A minibinder against a ferric uptake regulation protein

The starting design was a small bundle of three helices. Its first helix lay across the target, its third touched a target loop, and the turn after the first helix met the target's N-terminal tail. The target was a ferric uptake regulation protein from Ignavibacteriota, possibly just one domain of it.

Target sequence: MSKLQLNTAALSPTAPIPPISGQTLTRTLLLFIFRPIPNSHHPLDNSAAKDILVEYLKQKKLRPTKERFLLLNEIMRTNGHFDADRLFATVNARGSNVSRATVYNTLDLLVDCGLVSRYRFGENHSRFEKAFGRPRHDHLICLECGDIIEFVNQKLEKIQEEVCSEQKFKPHNSTLQIFGVCAKCQSKKKHQ

Starting binder: GPPYTELHRLQHRVDMRRLREVVTPEGQEEVRQLDEAFERFGRGELTYEEYEREKQAIKDRLAQ

The predicted pose of the binder on its target:
């Protein structure tokens, strides 16, 4: 007997057609149910993000408000880094009446459930990025202006692999962040 | 530290909730094995690759 209930309603047209195999239907159902666990090589898609937020809110006994999902949707449409003020301005420019408090509280929720990454620099300065929404990349972070420069370098990745191999270390994830001073800020210091 | 995060735990719970809606009594052992494999992954007893291989083997049995 089948270990999964198959939905055969989609296969009941009036015309005689060759049946789709039960294994093909079962494999398709399992692909719909299971998604790869997100890591640096398997980014999270938008539908999975929504399902994760629903599950998190359920576990925390929090309401699934329209504002929380509106903000998630805007974040999932955002490529690169953003701050809370930019997110607030963007959603309210689209006609939403989302309070600043709701934006901060929702970002905290999204960080807690792992849907958003937070990068802190200086006092009260945070940048955010959707987690696993893009291929792995590294950051140069200017401590003076807060500019974030994204980069990918294959030689650096190979060095990281070599270091892990030499130590017989099984890596799960890695993110390199280099803190310093960008060229613009260096030029300001030189002329002062 | 554990090899999985809150995101991974939440995704597992979502996936298993969906699976439980369609699994028959004949598939219940595979459901238990999926939960057990994820717990071993969370305790650091399985790497990501080992967990994904074990998960795939269990999914293959569900599909037979």
């Amino acid at each position: 007997m089948s270990k999964l209930q198959l939905n055969t309603a989609a296969l009941s047209p009036t015309a005689p057609i060759p049946p789709i195999s039960g294994q093909t239907l079962t494999r398709t159902l399992l692909l719909f149910i299971f998604r790869p666990i997100p890591n640096s090589h398997h980014p999270l898609d938008n539908s999975a993000a929504k399902d994760i937020l629903v599950e998190y809110l359920k576990q925390k006994k929090l309401r699934p408000t329209k504002e929380r999902f509106l903000l998630l949707n805007e974040i999932m449409r955002t490529n690169g880094h953003f701050d809370a003020d930019r997110l607030f301005a963007t959603v309210n420019a689209r006609g939403s009446n989302v309070s600043r408090a709701t934006v901060y509280n929702t970002l905290d929720l999204l960080v807690d459930c792992g849907l958003v990454s937070r990068y802190r620099f200086g006092e009260n300065h945070s940048r955010f990025e959707k987690a696993f929404g893009r291929p792995r990349h590294d950051h140069l972070i200017c401590l003076e202006c807060g500019d974030i420069i994204e980069f990918v370098n294959q030689k650096l990745e190979k060095i990281q692999e070599e270091v892990c191999s030499e130590q017989k270390f099984k890596p799960h994830n890695s993110t390199l962040q280099i803190f310093g001073v960008c060229a613009k800020c260096q030029s300001k210091k030189k002329h002062q | 530290g554990p090899p999985y995060t809150e995101l991974h735990r939440l995704q597992h719970r979502v996936d298993m909730r969906r699976l439980r809606e369609v699994v028959t009594p004949e598939g219940q052992e595979e459901v238990r094995q999926l939960d057990e494999a994820f717990e071993r992954f969370g305790r650091g007893e399985l790497t990501y690759e080992e967990y994904e291989r074990e998960k795939q083997a269990i999914k293959d049995r569900l599909a037979q």

All structures and effects described here were inferred by computer prediction, and none was measured. At each step, a script made replacements in the working design, the best one so far, and the result was compared with it.

The first step, L7A/Y48R, was predicted to diminish binding sharply. The binder's Leu7 had nestled among the target's Pro38, Leu44, Ile52, Gly114, Leu115 and Phe132, while its Tyr48 had hydrogen-bonded to the target's Ile37 backbone and His42. Alanine fills little of a hydrophobic pocket, and arginine lacks tyrosine's flat ring. Either could have mattered, and no reliable bound arrangement emerged.

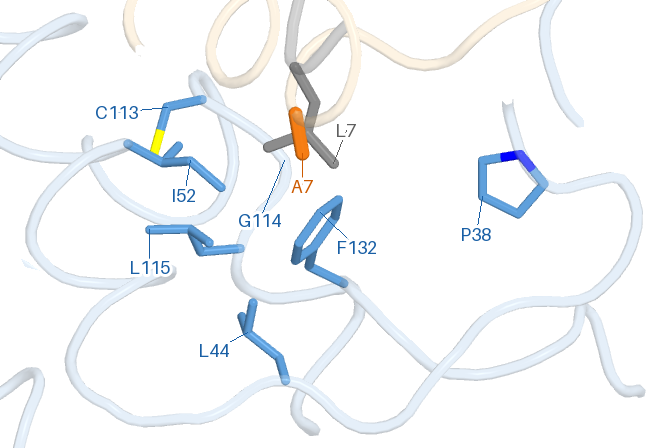
L7A near the target's Pro38, Ile52, Leu115 and Phe132, with the old side chain gray, the new one orange and target residues blue. Throughout, dashed lines are the polar contacts of just the one model drawn; the text counts only contacts that most of the models share.

E6W/E52I was also predicted to diminish binding greatly. The binder's Glu6 had rested on the target's Cys113, and its Glu52 had hydrogen-bonded to the backbone of the target's Ile37. Isoleucine's side chain cannot make such a bond, and tryptophan needs far more room than glutamate, but the variant's placement was too uncertain to tell these explanations apart.

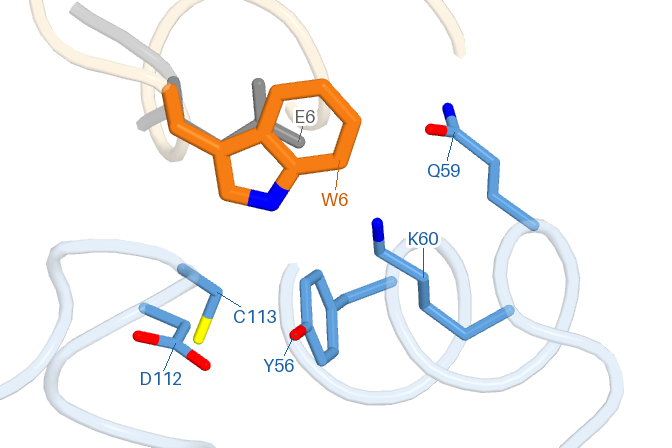
E6W, laid onto the earlier design's pose, near the target's Tyr56, Asp112 and Cys113.

The single replacement L19H brought a steep drop in predicted binding. The binder's Leu19 had lain against the target's Ile33 and Phe34, and with histidine the complex no longer settled convincingly. A polar ring probably suits these greasy side chains poorly.

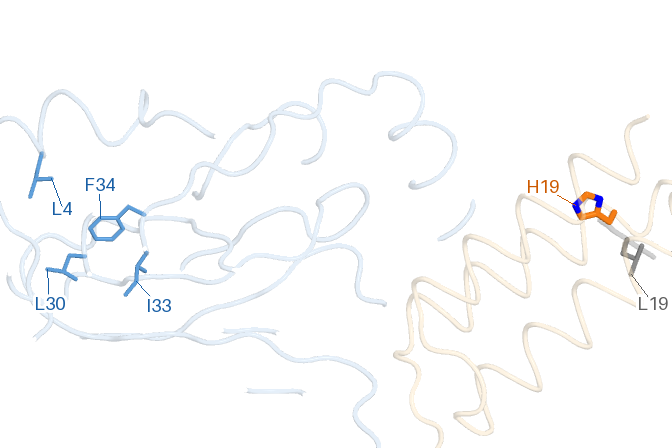
L19H beside the target's Leu4, Leu30, Ile33 and Phe34.

L7V left predicted binding essentially unchanged. The binder's Val7 kept the target's Gly114, Leu115 and Phe132, lost Pro38, Leu44 and Ile52, and formed a backbone hydrogen bond with Cys113. The pocket apparently tolerated a smaller hydrophobic residue, but with no gain, the working design kept leucine.

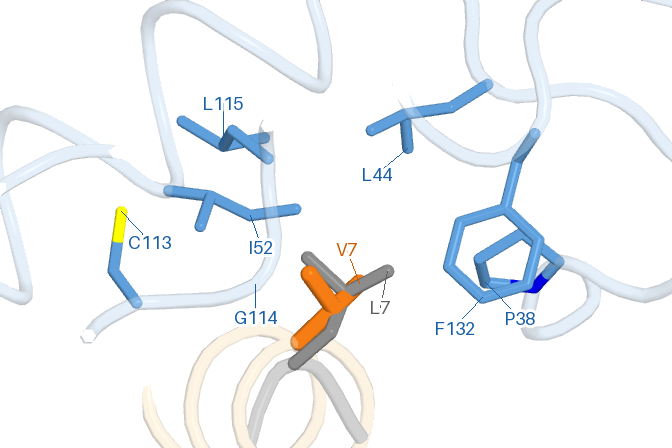
L7V among the target's Pro38, Ile52, Cys113, Leu115 and Phe132.

Y48N was predicted to diminish binding. The binder's Tyr48 had packed against the target's Ile37 and Asn39 as well as making its hydrogen bonds, whereas asparagine held no lasting contact. It can form hydrogen bonds too, but was probably too short to reach this loop.

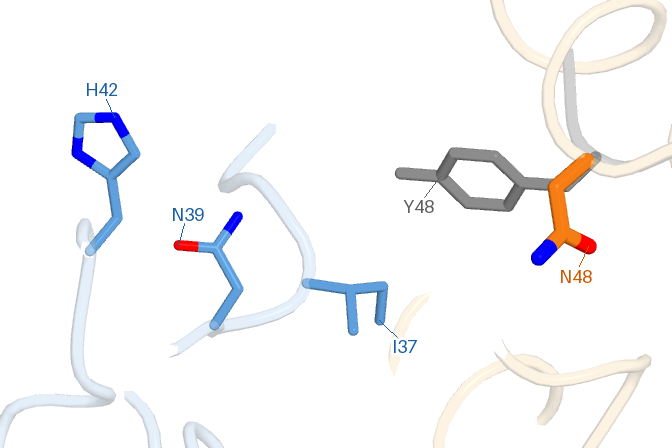
Y48N with the target's Ile37, Asn39 and His42.

With T24I/F41Y/K55W/L62Y, predicted binding fell a long way. The binder's Thr24 had hydrogen-bonded to the target backbone at Ser2 and Lys3, and isoleucine lacks its hydroxyl. The other replacements enlarged side chains near the target's Ile37, Arg35, Leu4 and Leu30. Lost bonding and crowding were both plausible, but there was no dependable complex to inspect.

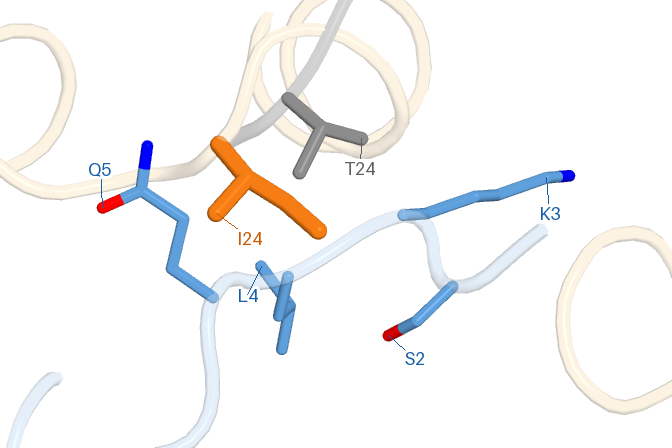
T24I, overlaid on the earlier pose, along the target's Ser2, Lys3, Leu4 and Gln5.

E6D/F41L/R61Q/L62F was predicted to diminish binding severely, leaving the binder without a clear position. It shortened the side chains that had met the target's Cys113 and Ile37, removed a charge that only grazed its Lys3, and put a ring where leucine had met its Leu4 and Leu30. The old contacts did not explain so large an effect from fairly conservative changes.

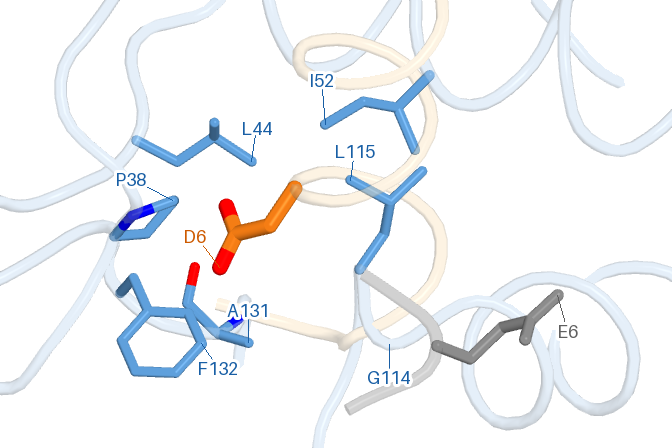
E6D, set on the earlier pose, with the target's Pro38, Ile52, Leu115 and Phe132.

For L10K/R18T, the prediction was diminished binding. The binder's Leu10 had packed on the target's Ile52, Glu55, Tyr56 and Cys113, a largely uncharged patch for a lysine to enter. Its Arg18 had made a salt bridge with the target's Asp51 and a hydrogen bond to the Phe32 backbone, and threonine has neither that charge nor that reach. The new arrangement was uncertain, and neither replacement could be singled out.

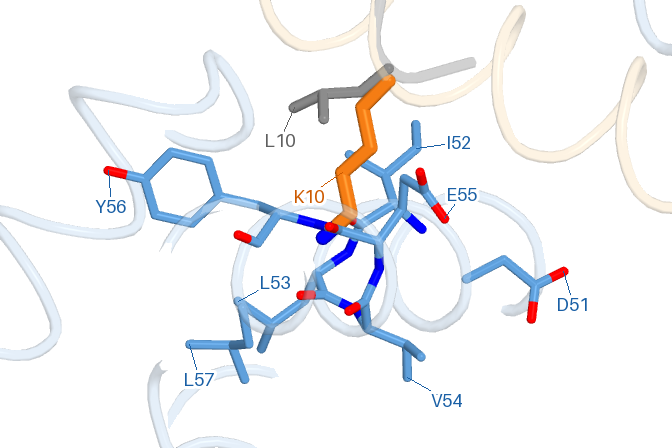
L10K, placed on the earlier pose, beside the target's Ile52, Glu55 and Tyr56.

K59L was predicted to boost binding, and it entered the working design. The binder's Lys59 had touched the target's Leu30 and Phe34, while leucine touched only Phe34. Nearby, the binder's Lys55 gained contact with Phe34 and its Asp15 bonded to the target's Arg35 backbone, although its Leu62 lost Leu30. Removing a charge from beside a hydrophobic surface probably helped.

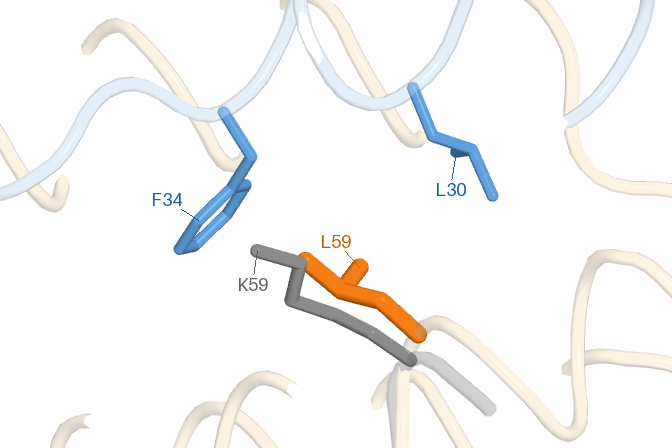
K59L next to the target's Leu30 and Phe34.

L7V/R17Y/T24Y/A63L was predicted to diminish binding heavily, and gave no trustworthy complex. The binder gave up Arg17, which had paired with the target's Glu55, and Thr24, which had held the tail, and it added bulk beside the target's Thr26. L7V had been neutral alone in the earlier background, so the other replacements were likelier causes.

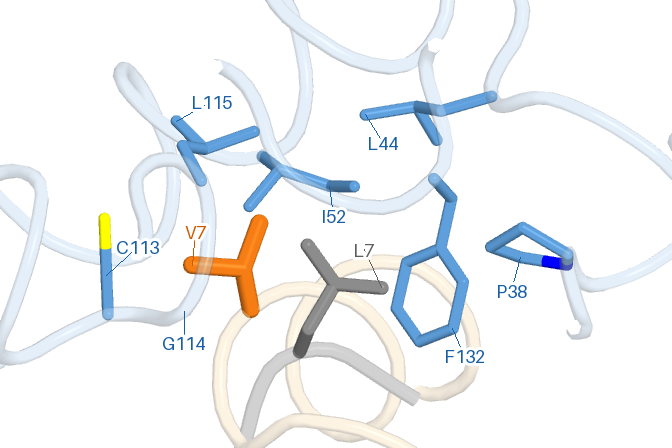
L7V, superimposed on the earlier pose, near the target's Ile52, Gly114, Leu115 and Phe132.

A large fall in predicted binding followed D15Q/A63K. The binder's Asp15 had formed a salt bridge with the target's Arg35, which neutral glutamine cannot do. Lysine also put a long, charged side chain where the binder's Ala63 had touched the target's Thr26. Both could have contributed, and the binder's placement became unreliable.

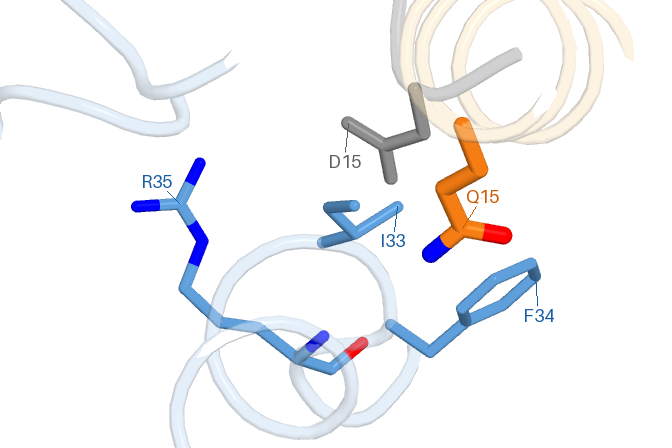
D15Q beside the target's Ile33, Phe34 and Arg35.

V14N/R18Y/G27Y/G44T was predicted to diminish binding drastically, with no well-defined complex. The binder's Val14 had packed against the target's Asp51 and Glu55, and its Arg18 had paired with Asp51, a salt bridge tyrosine cannot supply. The two glycines had hardly met the target, but replacing them may have strained the binder's own turns.

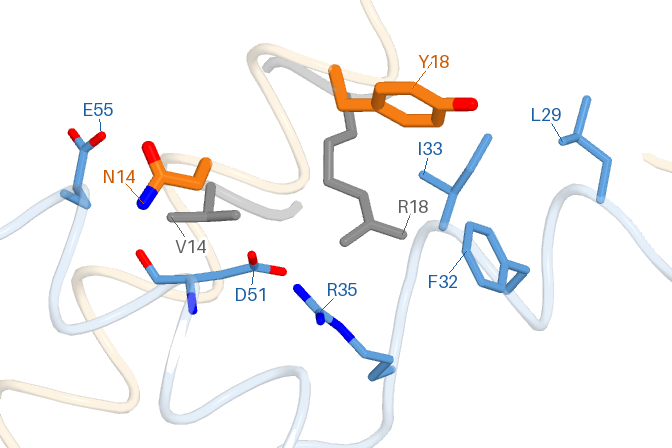
R18Y and V14N, laid onto the earlier pose, near the target's Phe32, Ile33, Asp51 and Glu55.

E6V/R18Q/E52P/A63L likewise lowered predicted binding greatly. Glutamine removed the binder's charge opposite the target's Asp51, while proline replaced a hydrogen-bonding partner of the target's Ile37 and may have bent the third helix. The effects of valine near the target's Cys113 and leucine near its Thr26 could not be separated from these, as no clear pose remained.

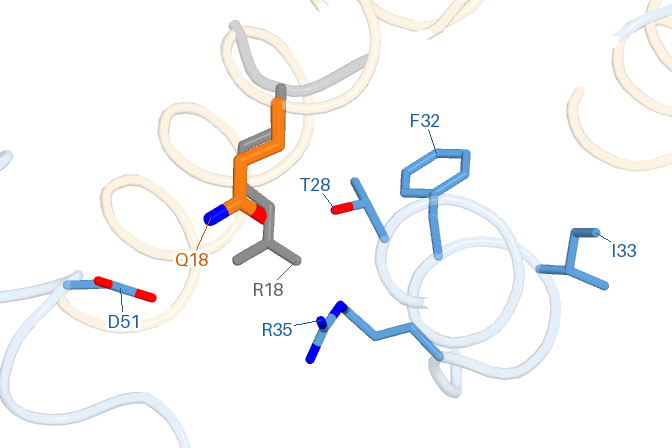
R18Q with the target's Phe32, Ile33, Arg35 and Asp51.

E6R/E26W was predicted to boost binding, and both replacements were carried forward. Where the binder's Glu6 had only touched the target's Cys113, arginine formed a salt bridge with Asp112 and a hydrogen bond to its backbone. The binder's Trp26 packed on the target's Leu25, whereas glutamate had met Met1 and Lys3, and some backbone bonds to the tail were lost. Charge pairing and hydrophobic packing were both reasonable sources of the gain.

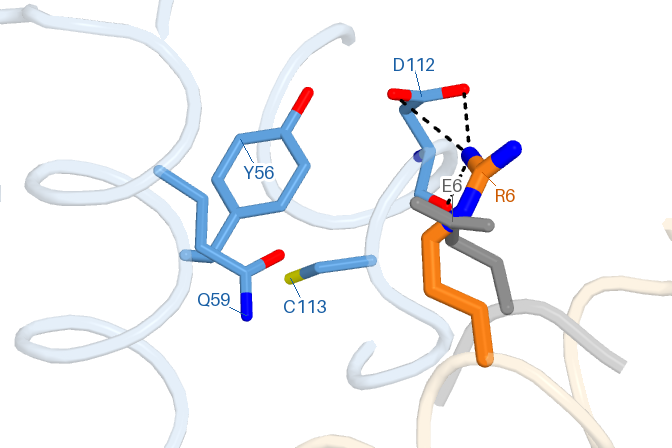
E6R near the target's Tyr56, Gln59, Asp112 and Cys113.

P3G was predicted to diminish binding. Neither proline nor glycine made steady contact with the target in this background, so direct contacts did not explain it. Elsewhere, the binder's Arg18 lost its salt bridge to the target's Asp51 and its Arg6 gained the target's Tyr56, suggesting a small shift in seating.

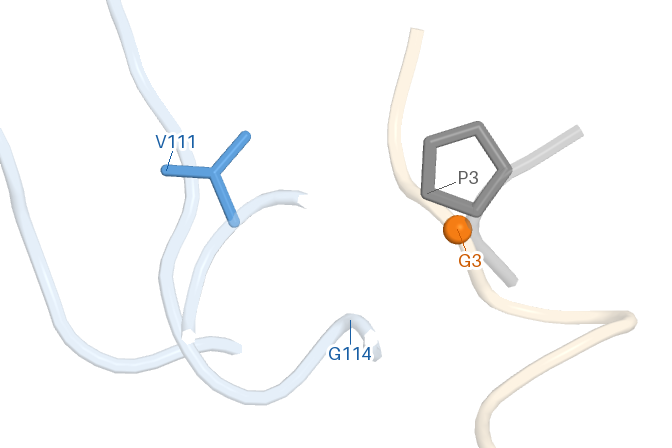
P3G with the target's Val111 and Gly114.

G1P/P3G/L7V/Q11L was predicted to boost binding and became the working design. The binder's Pro1 stayed clear of the target, and its Gly3 only brushed the target's His172. Val7 kept the pocket contacts leucine had been making and added the target's Pro38. Leu11 gave up glutamine's bonds to the target backbone at Arg35 and Pro36 but stayed against Ile52, a natural hydrophobic partner. Backbone bonds to the tail also returned. Since P3G alone had been unfavorable and L7V neutral, the gain may have come from the other two or from the combination.

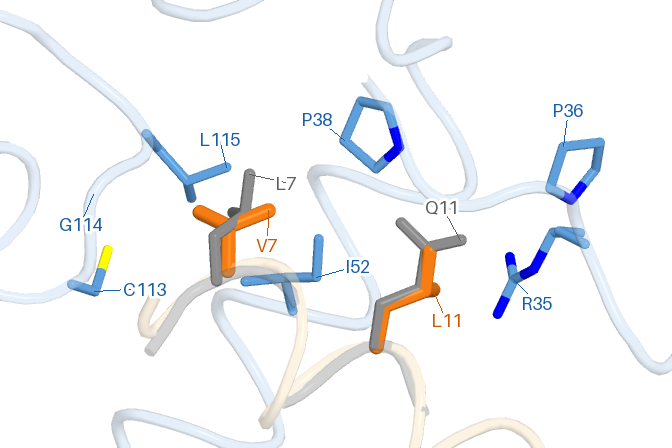
L7V and Q11L among the target's Arg35, Pro36, Pro38, Ile52 and Leu115.

G3Y/R18L/T24P/Y48E was predicted to diminish binding. The binder's Leu18 still touched the target's Ile33 but lost arginine's bonds to Asp51 and Phe32. Pro24, lacking both a hydroxyl and a backbone NH, left the tail for the target's Leu25. Glu48 made a hydrogen bond to the target's Asn39 in place of tyrosine's broader contacts, and Tyr3 merely grazed His172. New packing elsewhere apparently did not offset these losses.

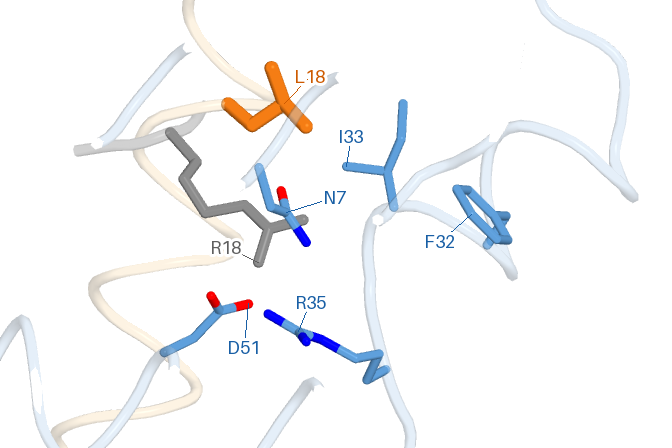
R18L near the target's Phe32, Ile33, Arg35 and Asp51.

R18A/G27N/L46H/E52D was predicted to diminish binding sharply and yielded no credible pose. Alanine removed the binder's link to the target's Asp51, and aspartate may have been too short to reach the target's Ile37 backbone as glutamate had. The binder's Gly27 and Leu46 had made little or no target contact, so any effect there was probably indirect.

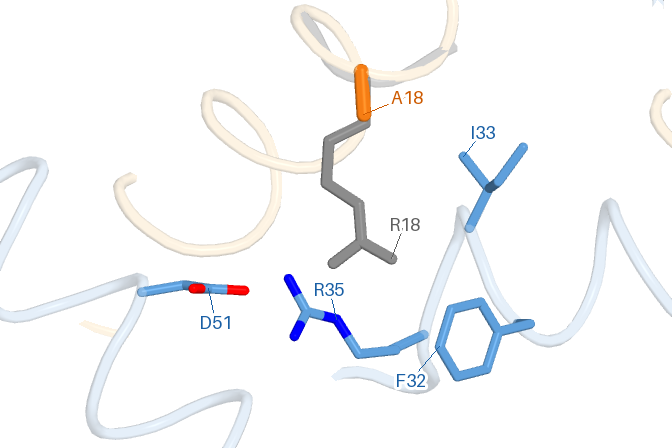
R18A, overlaid on the earlier pose, beside the target's Phe32, Ile33, Arg35 and Asp51.

The best design overall came from step 16 and carried G1P/P3G/E6R/L7V/Q11L/E26W/K59L. Its interface was confidently modelled, and it was predicted to bind far better than the start.

Final binder: PPGYTRVHRLLHRVDMRRLREVVTPWGQEEVRQLDEAFERFGRGELTYEEYEREKQAILDRLAQ

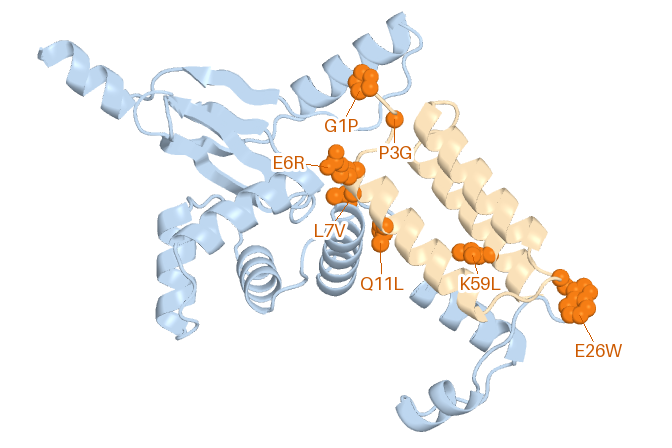
The final complex, with the target pale blue, the binder pale orange and side chains that differ from the start as orange spheres.

Against this target, the predictions favor hydrophobic side chains at the center of the interface. These were leucine or valine at binder position 7 for the pocket around the target's Leu115 and Phe132, leucines at 10 and 11 against its Ile52, and leucines at 19 and 59 against its Phe34. They also favor tyrosine at binder position 48, reaching the target's Ile37 and His42. Single replacements supported positions 19, 48 and 59 most directly.

Around that center, the favored design matched charges, pairing binder Arg6 with target Asp112, Asp15 with Arg35, Arg17 with Glu55 and Arg18 with Asp51. The binder's Thr24 and Trp26 lay along the target's tail, and its Glu52 bonded to the target's Ile37 backbone. Every variant that replaced Arg18, Thr24 or Glu52 fared worse, though always with other changes present. The predictions argue for keeping those partners, and against polar or charged residues beside the target's Phe34 at binder positions 19 and 59, or a short side chain at position 48.